Q: A proline set within a helix, with lysine and leucine on either side, marks the site on this target, an HxlR family transcriptional regulator from Flavobacteriaceae.

The target sequence is: MSLIGTKWKPLILFHLLEGGLRSGVLQKKILGISNKMFTQTVRELEKDGLITRTVFPVVPPKVEYRLSPRGKSLEAILRSLDKWGLEDCKK

The starting minibinder is: PSIPELKAMVEAAADRIGIFWELVNRLRADMARQRPGSFAYRRNFRRLKRASHDLRANFRLHARLVRQVDEAEANQ

A model of the two together, with the target as the first chain:
């Protein structure tokens, strides 16, 4: 299966549509994802410019993930065809 | 369906999400290199609409199945 692992990116992005989430909360929303795969996937999404990672300077450190502006541009694809078609395909 | 069967259905829906996500990305990349209004662009736009519809359908299915797993596990 050449697509093993590719499913985690859209699933993480989907759960961030409503706002930023603590890393532990985000991971728990994705049934079956391992700690290793979660860490790898959020690093890739950050490198892709689709999410941002915020470390709050508290003890213990709080880590939060949120869609970047580029990541939010994918919202129409992830929610509904009508909304996506009106916003992203205006030409 | 049993809990293992529900979990297999969750995994299948997630796998289809991955497939359609990659297709959407490929179609968007191809269309970025194509002249708007060209035959190739218009063909890929129709394919993109279908792939996006299937992607969202599998997201909805995945979410429903995950709730069913949660409910089934809570009743154990």
């Amino acid at each position: 299966m050449s697509l093993i692992g590719t499913k985690w990116k859209p699933l993480i992005l989907f759960h961030l549509l409503e706002g930023g989430l603590r890393s532990g909360v985000l991971q728990k929303k994705i049934l079956g994802i391992s700690n290793k795969m979660f860490t790898q996937t959020v690093r890739e999404l950050e490198k892709d410019g689709l999410i941002t990672r915020t470390v709050f300077p508290v003890v213990p450190p709080k880590v939060e993930y949120r869609l970047s502006p580029r990541g939010k541009s994918l919202e129409a694809i992830l929610r509904s065809l009508d909304k996506w078609g009106l916003e992203d395909c205006k030409k | 369906p049993s809990i293992p069967e529900l979990k297999a259905m969750v995994e299948a829906a997630a796998d289809r999400i991955g497939i359609f996500w990659e297709l959407v990305n490929r179609l968007r990349a191809d269309m970025a290199r194509q002249r708007p209004g060209s035959f190739a662009y218009r063909r890929n736009f129709r394919r993109l609409k279908r792939a996006s519809h299937d992607l969202r359908a599998n997201f909805r299915l995945h979410a429903r199945l995950v709730r069913q797993v949660d409910e089934a596990e809570a009743n154990q």

How should I read the comparisons?

A: Every structure and every effect on binding is computed, and none is measured. Each design makes swaps in the binder and is compared with the template, the best design so far.

Q: In the binder's first helix, D15 forms a salt bridge with target K7. What does D15Q do?

A: Predicted affinity is lower. Q15 only grazes K7, probably because a neutral amide lacks the carboxylate's attraction to lysine.

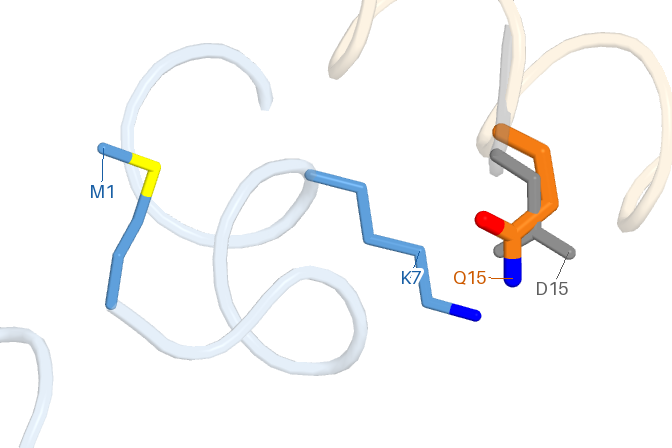
D15Q near target M1 and K7, with the old side chain gray, the new one orange and target residues blue. These views use one predicted model apiece and draw its polar contacts as dashes; the description keeps to bonds found in a majority of the models.

Q: What about V10T, where the valine rests against target L31?

A: Predicted affinity is much lower. T10 still meets L31, and binder V66 joins it. Threonine has nearly valine's shape, so the likely cost is placing a hydroxyl against a nonpolar leucine.

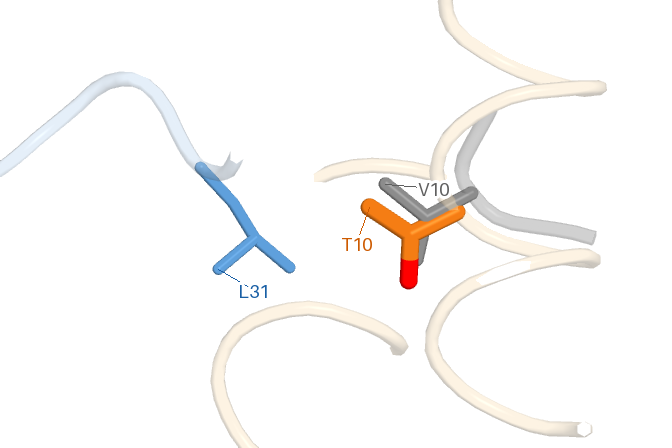
V10T beside target L31.

Q: On the second helix, F59 nestles among target P10, L11, F14 and L78. How does F59N fare?

A: It gives far lower predicted affinity, and the binder cannot be placed reliably. A small polar amide presumably covers this hydrophobic patch poorly.

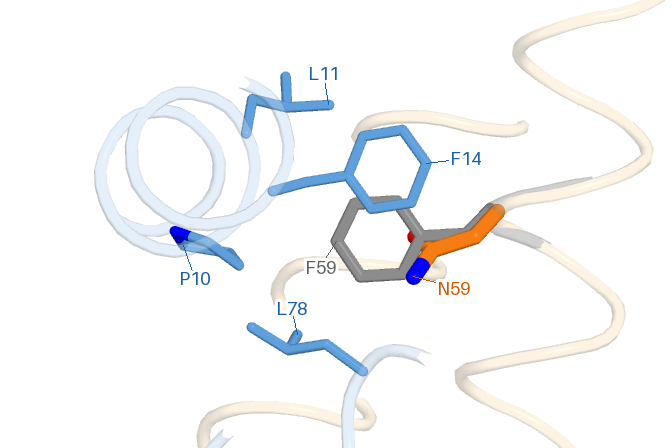
F59N laid onto the template's pose, with target P10, L11, F14 and L78.

Q: And R28I, replacing a first-helix arginine that lies against target I77?

A: Predicted affinity drops. The binder shifts, leaving I28 just brushing target L74, while binder F45 and L48 replace R56 at target L81. Isoleucine may lack the reach needed here.

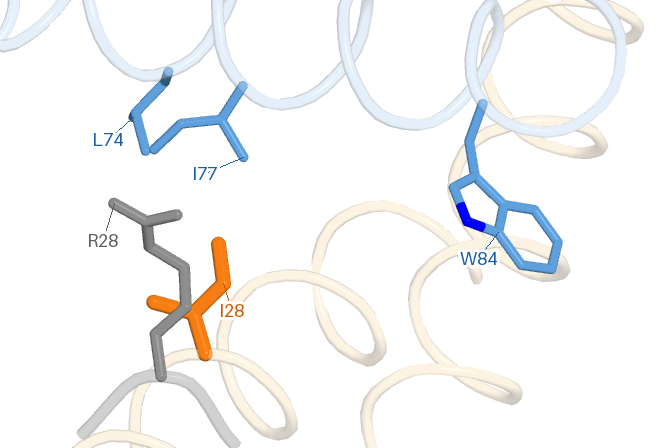
R28I with target L74, I77 and W84.

Q: D15V+G18L+V24F changes the salt-bridging aspartate, a glycine skimming target T6 and K7, and a valine on target I77. What follows?

A: A large fall in predicted affinity. In a shifted pose, L18 meets target L3, T6 and K7, and F24 meets L74, I77 and L78, but V15 has no stable partner. The lost salt bridge may contribute, though the swaps cannot be separated.

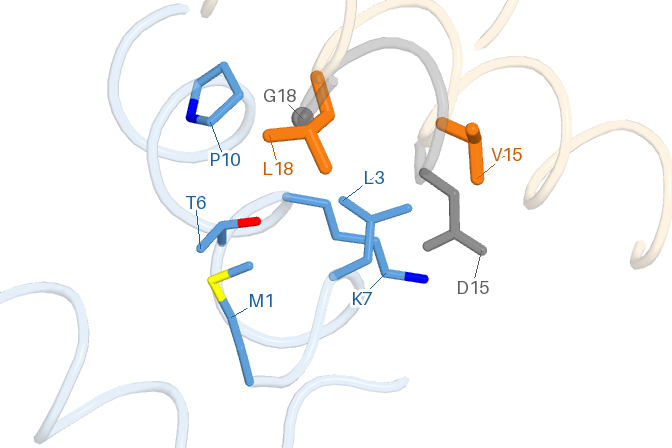
G18L and D15V with target M1, L3, T6, K7 and P10.

Q: Binder A14 lightly touches target K7 and L11. What happens with A14E?

A: Predicted affinity is much lower, and no dependable pose emerges. Despite the nearby lysine, a carboxylate may be poorly tolerated so close to L11.

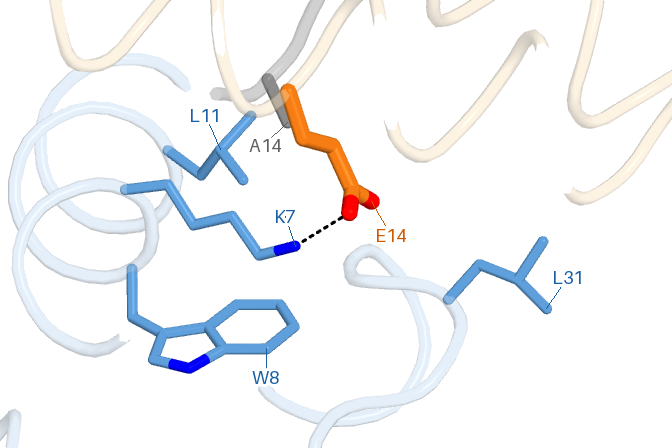
A14E among target K7, W8, L11 and L31.

Q: How about E22F+R28Q+K49R? E22 contacts target L3 and T6, R28 contacts I77, and K49 has no consistent partner.

A: This design has lower predicted affinity. F22 and Q28 scarcely reach T6 and I77 respectively, and R49 stays unengaged. Either weakened contact could be responsible.

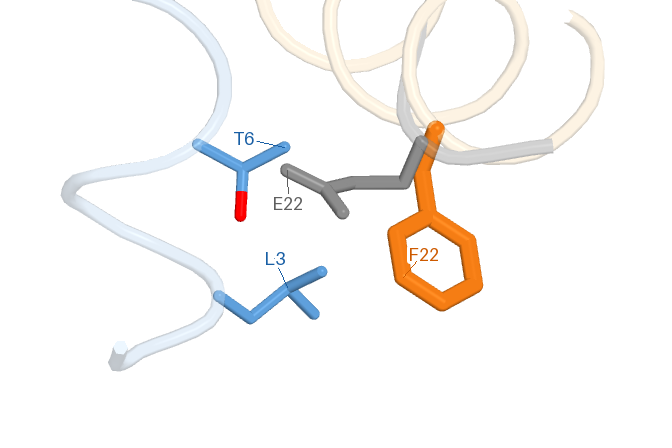
E22F near target L3 and T6.

Q: Second-helix R56 lies along target I77, L78, R79 and L81. What does R56Y bring?

A: Higher predicted affinity, making this the template. Y56 contacts target F14, L78, R79 and D82 and hydrogen-bonds to E75. The pose moves, bringing binder F45 and L48 onto target L81, and binder K49 onto W84. Ring packing may help, as may removing a positive charge beside R79.

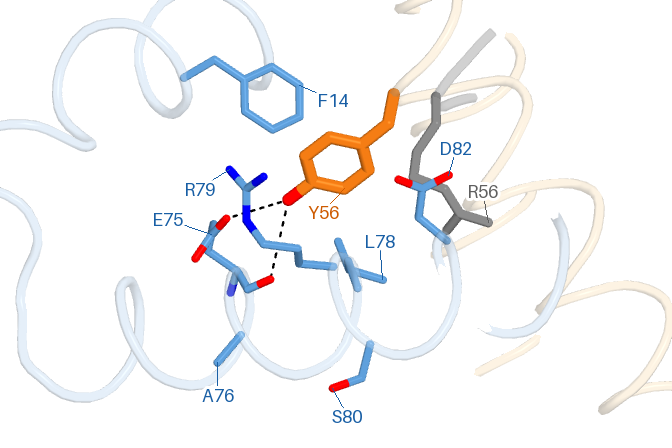
R56Y with target F14, E75, L78, R79 and D82.

Q: On this template, V10 touches target L31, A14 grazes K7 and L11, and R28 meets L74. What of V10I+A14S+R28Y?

A: Predicted affinity falls sharply. Yet I10 keeps L31, S14 sits against K7, and Y28 reaches target I77. Binder F45 leaves target W84, but the contacts do not readily explain so large a loss.

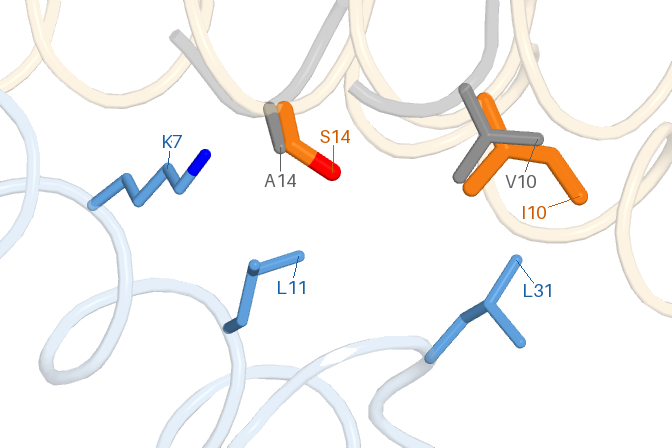
A14S and V10I with target K7, L11 and L31.

Q: And S52K, at a second-helix serine touching target L81?

A: Predicted affinity is lower. K52 hydrogen-bonds to the backbone of target I77 and contacts I77, L78 and L81, but binder F45 and L48 lose L81, and F45 also loses W84. The longer side chain may gain contacts at its neighbors' expense.

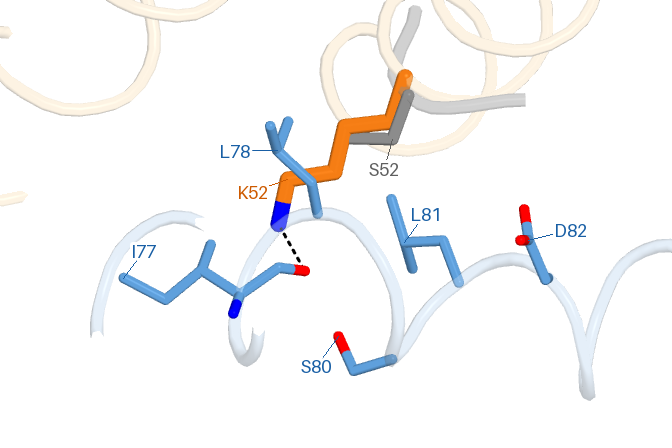
S52K with target I77, L78, S80, L81 and D82.

Q: F59 now rests on target F14. How does F59L compare?

A: Predicted affinity is higher, so F59L joins R56Y in the template. L59 contacts target L11 and F14. The binder resettles, with I17 on target L11 and both V24 and R28 on I77, while F45 and L48 leave target L81. Leucine seems to keep the hydrophobic cover that asparagine lacks while letting the first helix fit better.

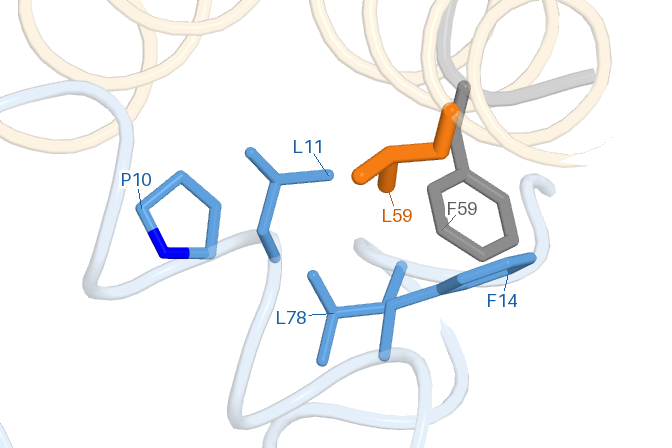
F59L among target P10, L11, F14 and L78.

Q: Binder L55 makes only glancing contact with target P10, I77 and L78. What does L55V do?

A: It lowers predicted affinity. V55 has no lasting target contact, V24 and R28 come off I77, and S52 loses its hydrogen bond to that residue's backbone. Leucine may support these neighbors, and it generally suits a helix better than valine.

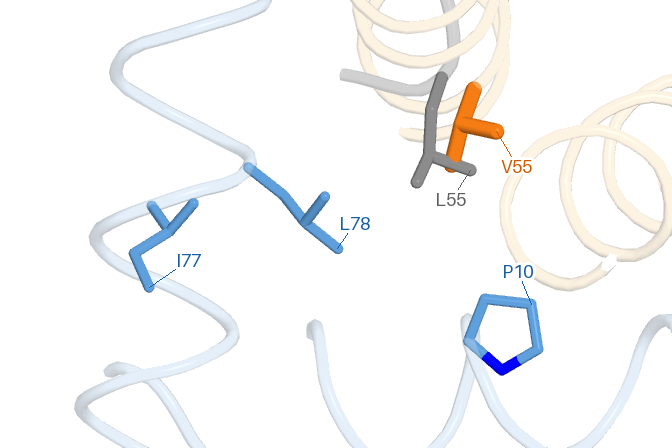
L55V near target P10, I77 and L78.

Q: What about V24E, where the valine sits on target I77?

A: Predicted affinity is far lower. The pose changes, E24 hardly reaches target L78, and binder R28 and S52 both lose I77. A charge probably fits badly against this nonpolar surface.

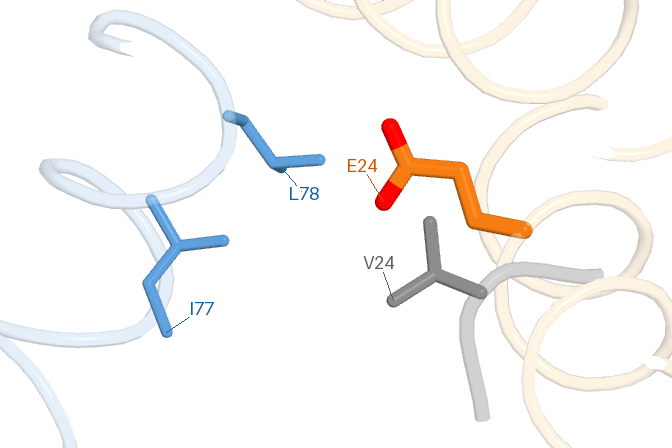
V24E beside target I77 and L78.

Q: S52 hydrogen-bonds to target I77, Y56 touches F14, L78, R79 and S80, and L59 touches L11 and F14. How does S52A+Y56F+L59A do?

A: Its predicted affinity is lower. A52 moves to target L81, F56 keeps most of tyrosine's partners, and A59 retains only F14. The shifted first helix loses contacts with L11 and I77. Both the missing hydrogen bond and the smaller side chain at 59 are plausible causes.

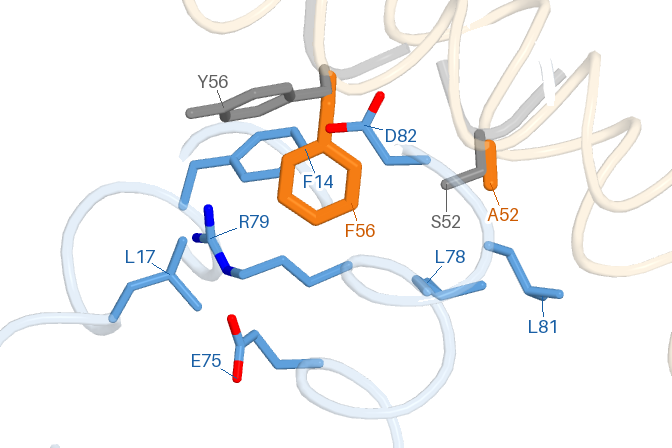
Y56F and S52A with target F14, L78, R79, L81 and D82.

Q: And D70N, late in the second helix, where the aspartate has no regular target contact?

A: Predicted affinity is about the same, and the template stays. N70 also lacks a partner, so this charge seems to matter little.

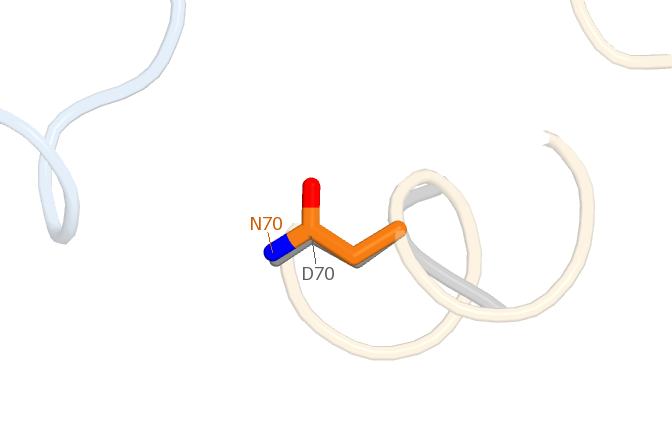
D70N, with no target residue close enough to draw.

Q: E22 lies against target T6. What comes of E22D?

A: Predicted affinity is essentially unchanged, and the template keeps E22. D22 preserves both the charge and the T6 contact, which may be enough.

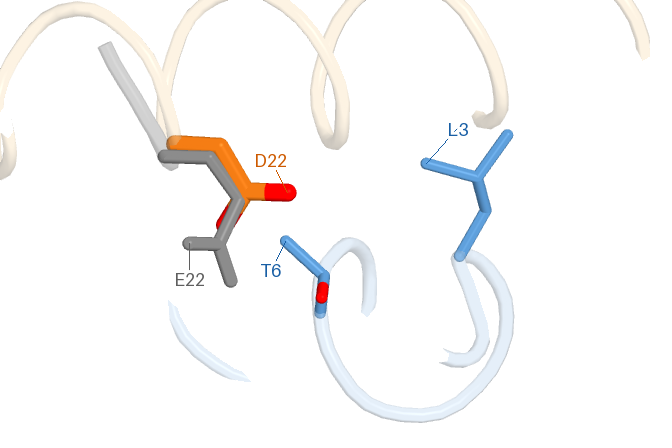
E22D near target L3 and T6.

Q: What about A14V+I19V+Y56N? A14 now contacts target K7, I19 has no stable partner, and Y56 contacts F14, L78, R79 and S80.

A: Predicted affinity is higher, and all three swaps enter the template. V14 fits against target K7, W8 and L11, while V19 remains unengaged. N56 hydrogen-bonds to the backbone of L78 and touches R79 and S80, and binder H62 gains target I30. Fuller packing at 14 and the new hydrogen bond could each help, but neither is isolated.

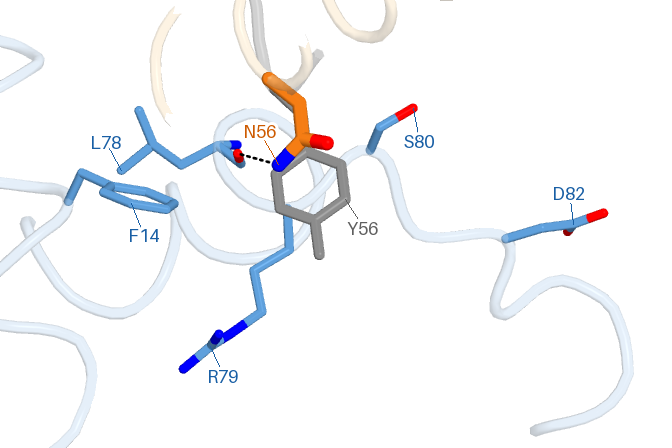
Y56N with target F14, L78, R79, S80 and D82.

Q: Which design is best overall?

A: That one, which carries A14V+I19V+R56N+F59L relative to the start and has much higher predicted affinity.

Its sequence is: PSIPELKAMVEAAVDRIGVFWELVNRLRADMARQRPGSFAYRRNFRRLKRASHDLNANLRLHARLVRQVDEAEANQ

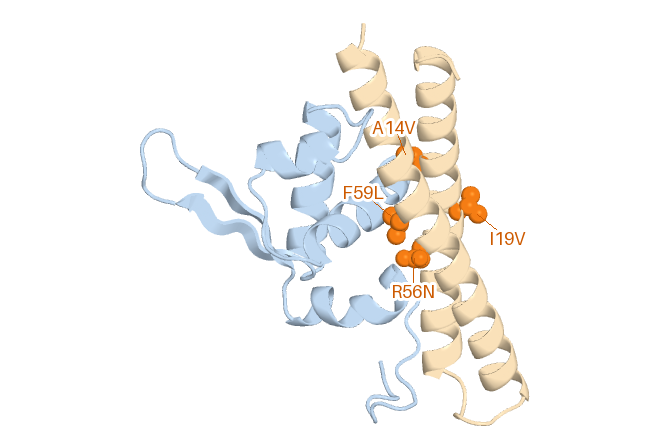
The whole final complex, with the target pale blue, the binder pale orange and side chains that differ from the start as orange spheres.

Q: What does this target want from a binder?

A: The predictions favor a largely nonpolar first-helix face: V10 on target L31, V14 on K7, W8 and L11, I17 and W21 around P10, and V24 on I77. Alongside these, they favor acidic D15 paired with target K7, and the long R28 reaching I77.

On the second helix, they favor leucine at 59 against target L11 and F14, a supporting leucine at 55, and a small serine at 52 bonding to the backbone of I77. At 56, a neutral side chain able to hydrogen-bond appears to suit: tyrosine, or asparagine with its accompanying swaps.

They disfavor glutamate at 14 or 24, polar replacements at 10 or 59, lysine at 52, and losing the charge at 15. Added contacts alone are a poor guide, since a bulkier residue can touch more of the target while predicted affinity falls.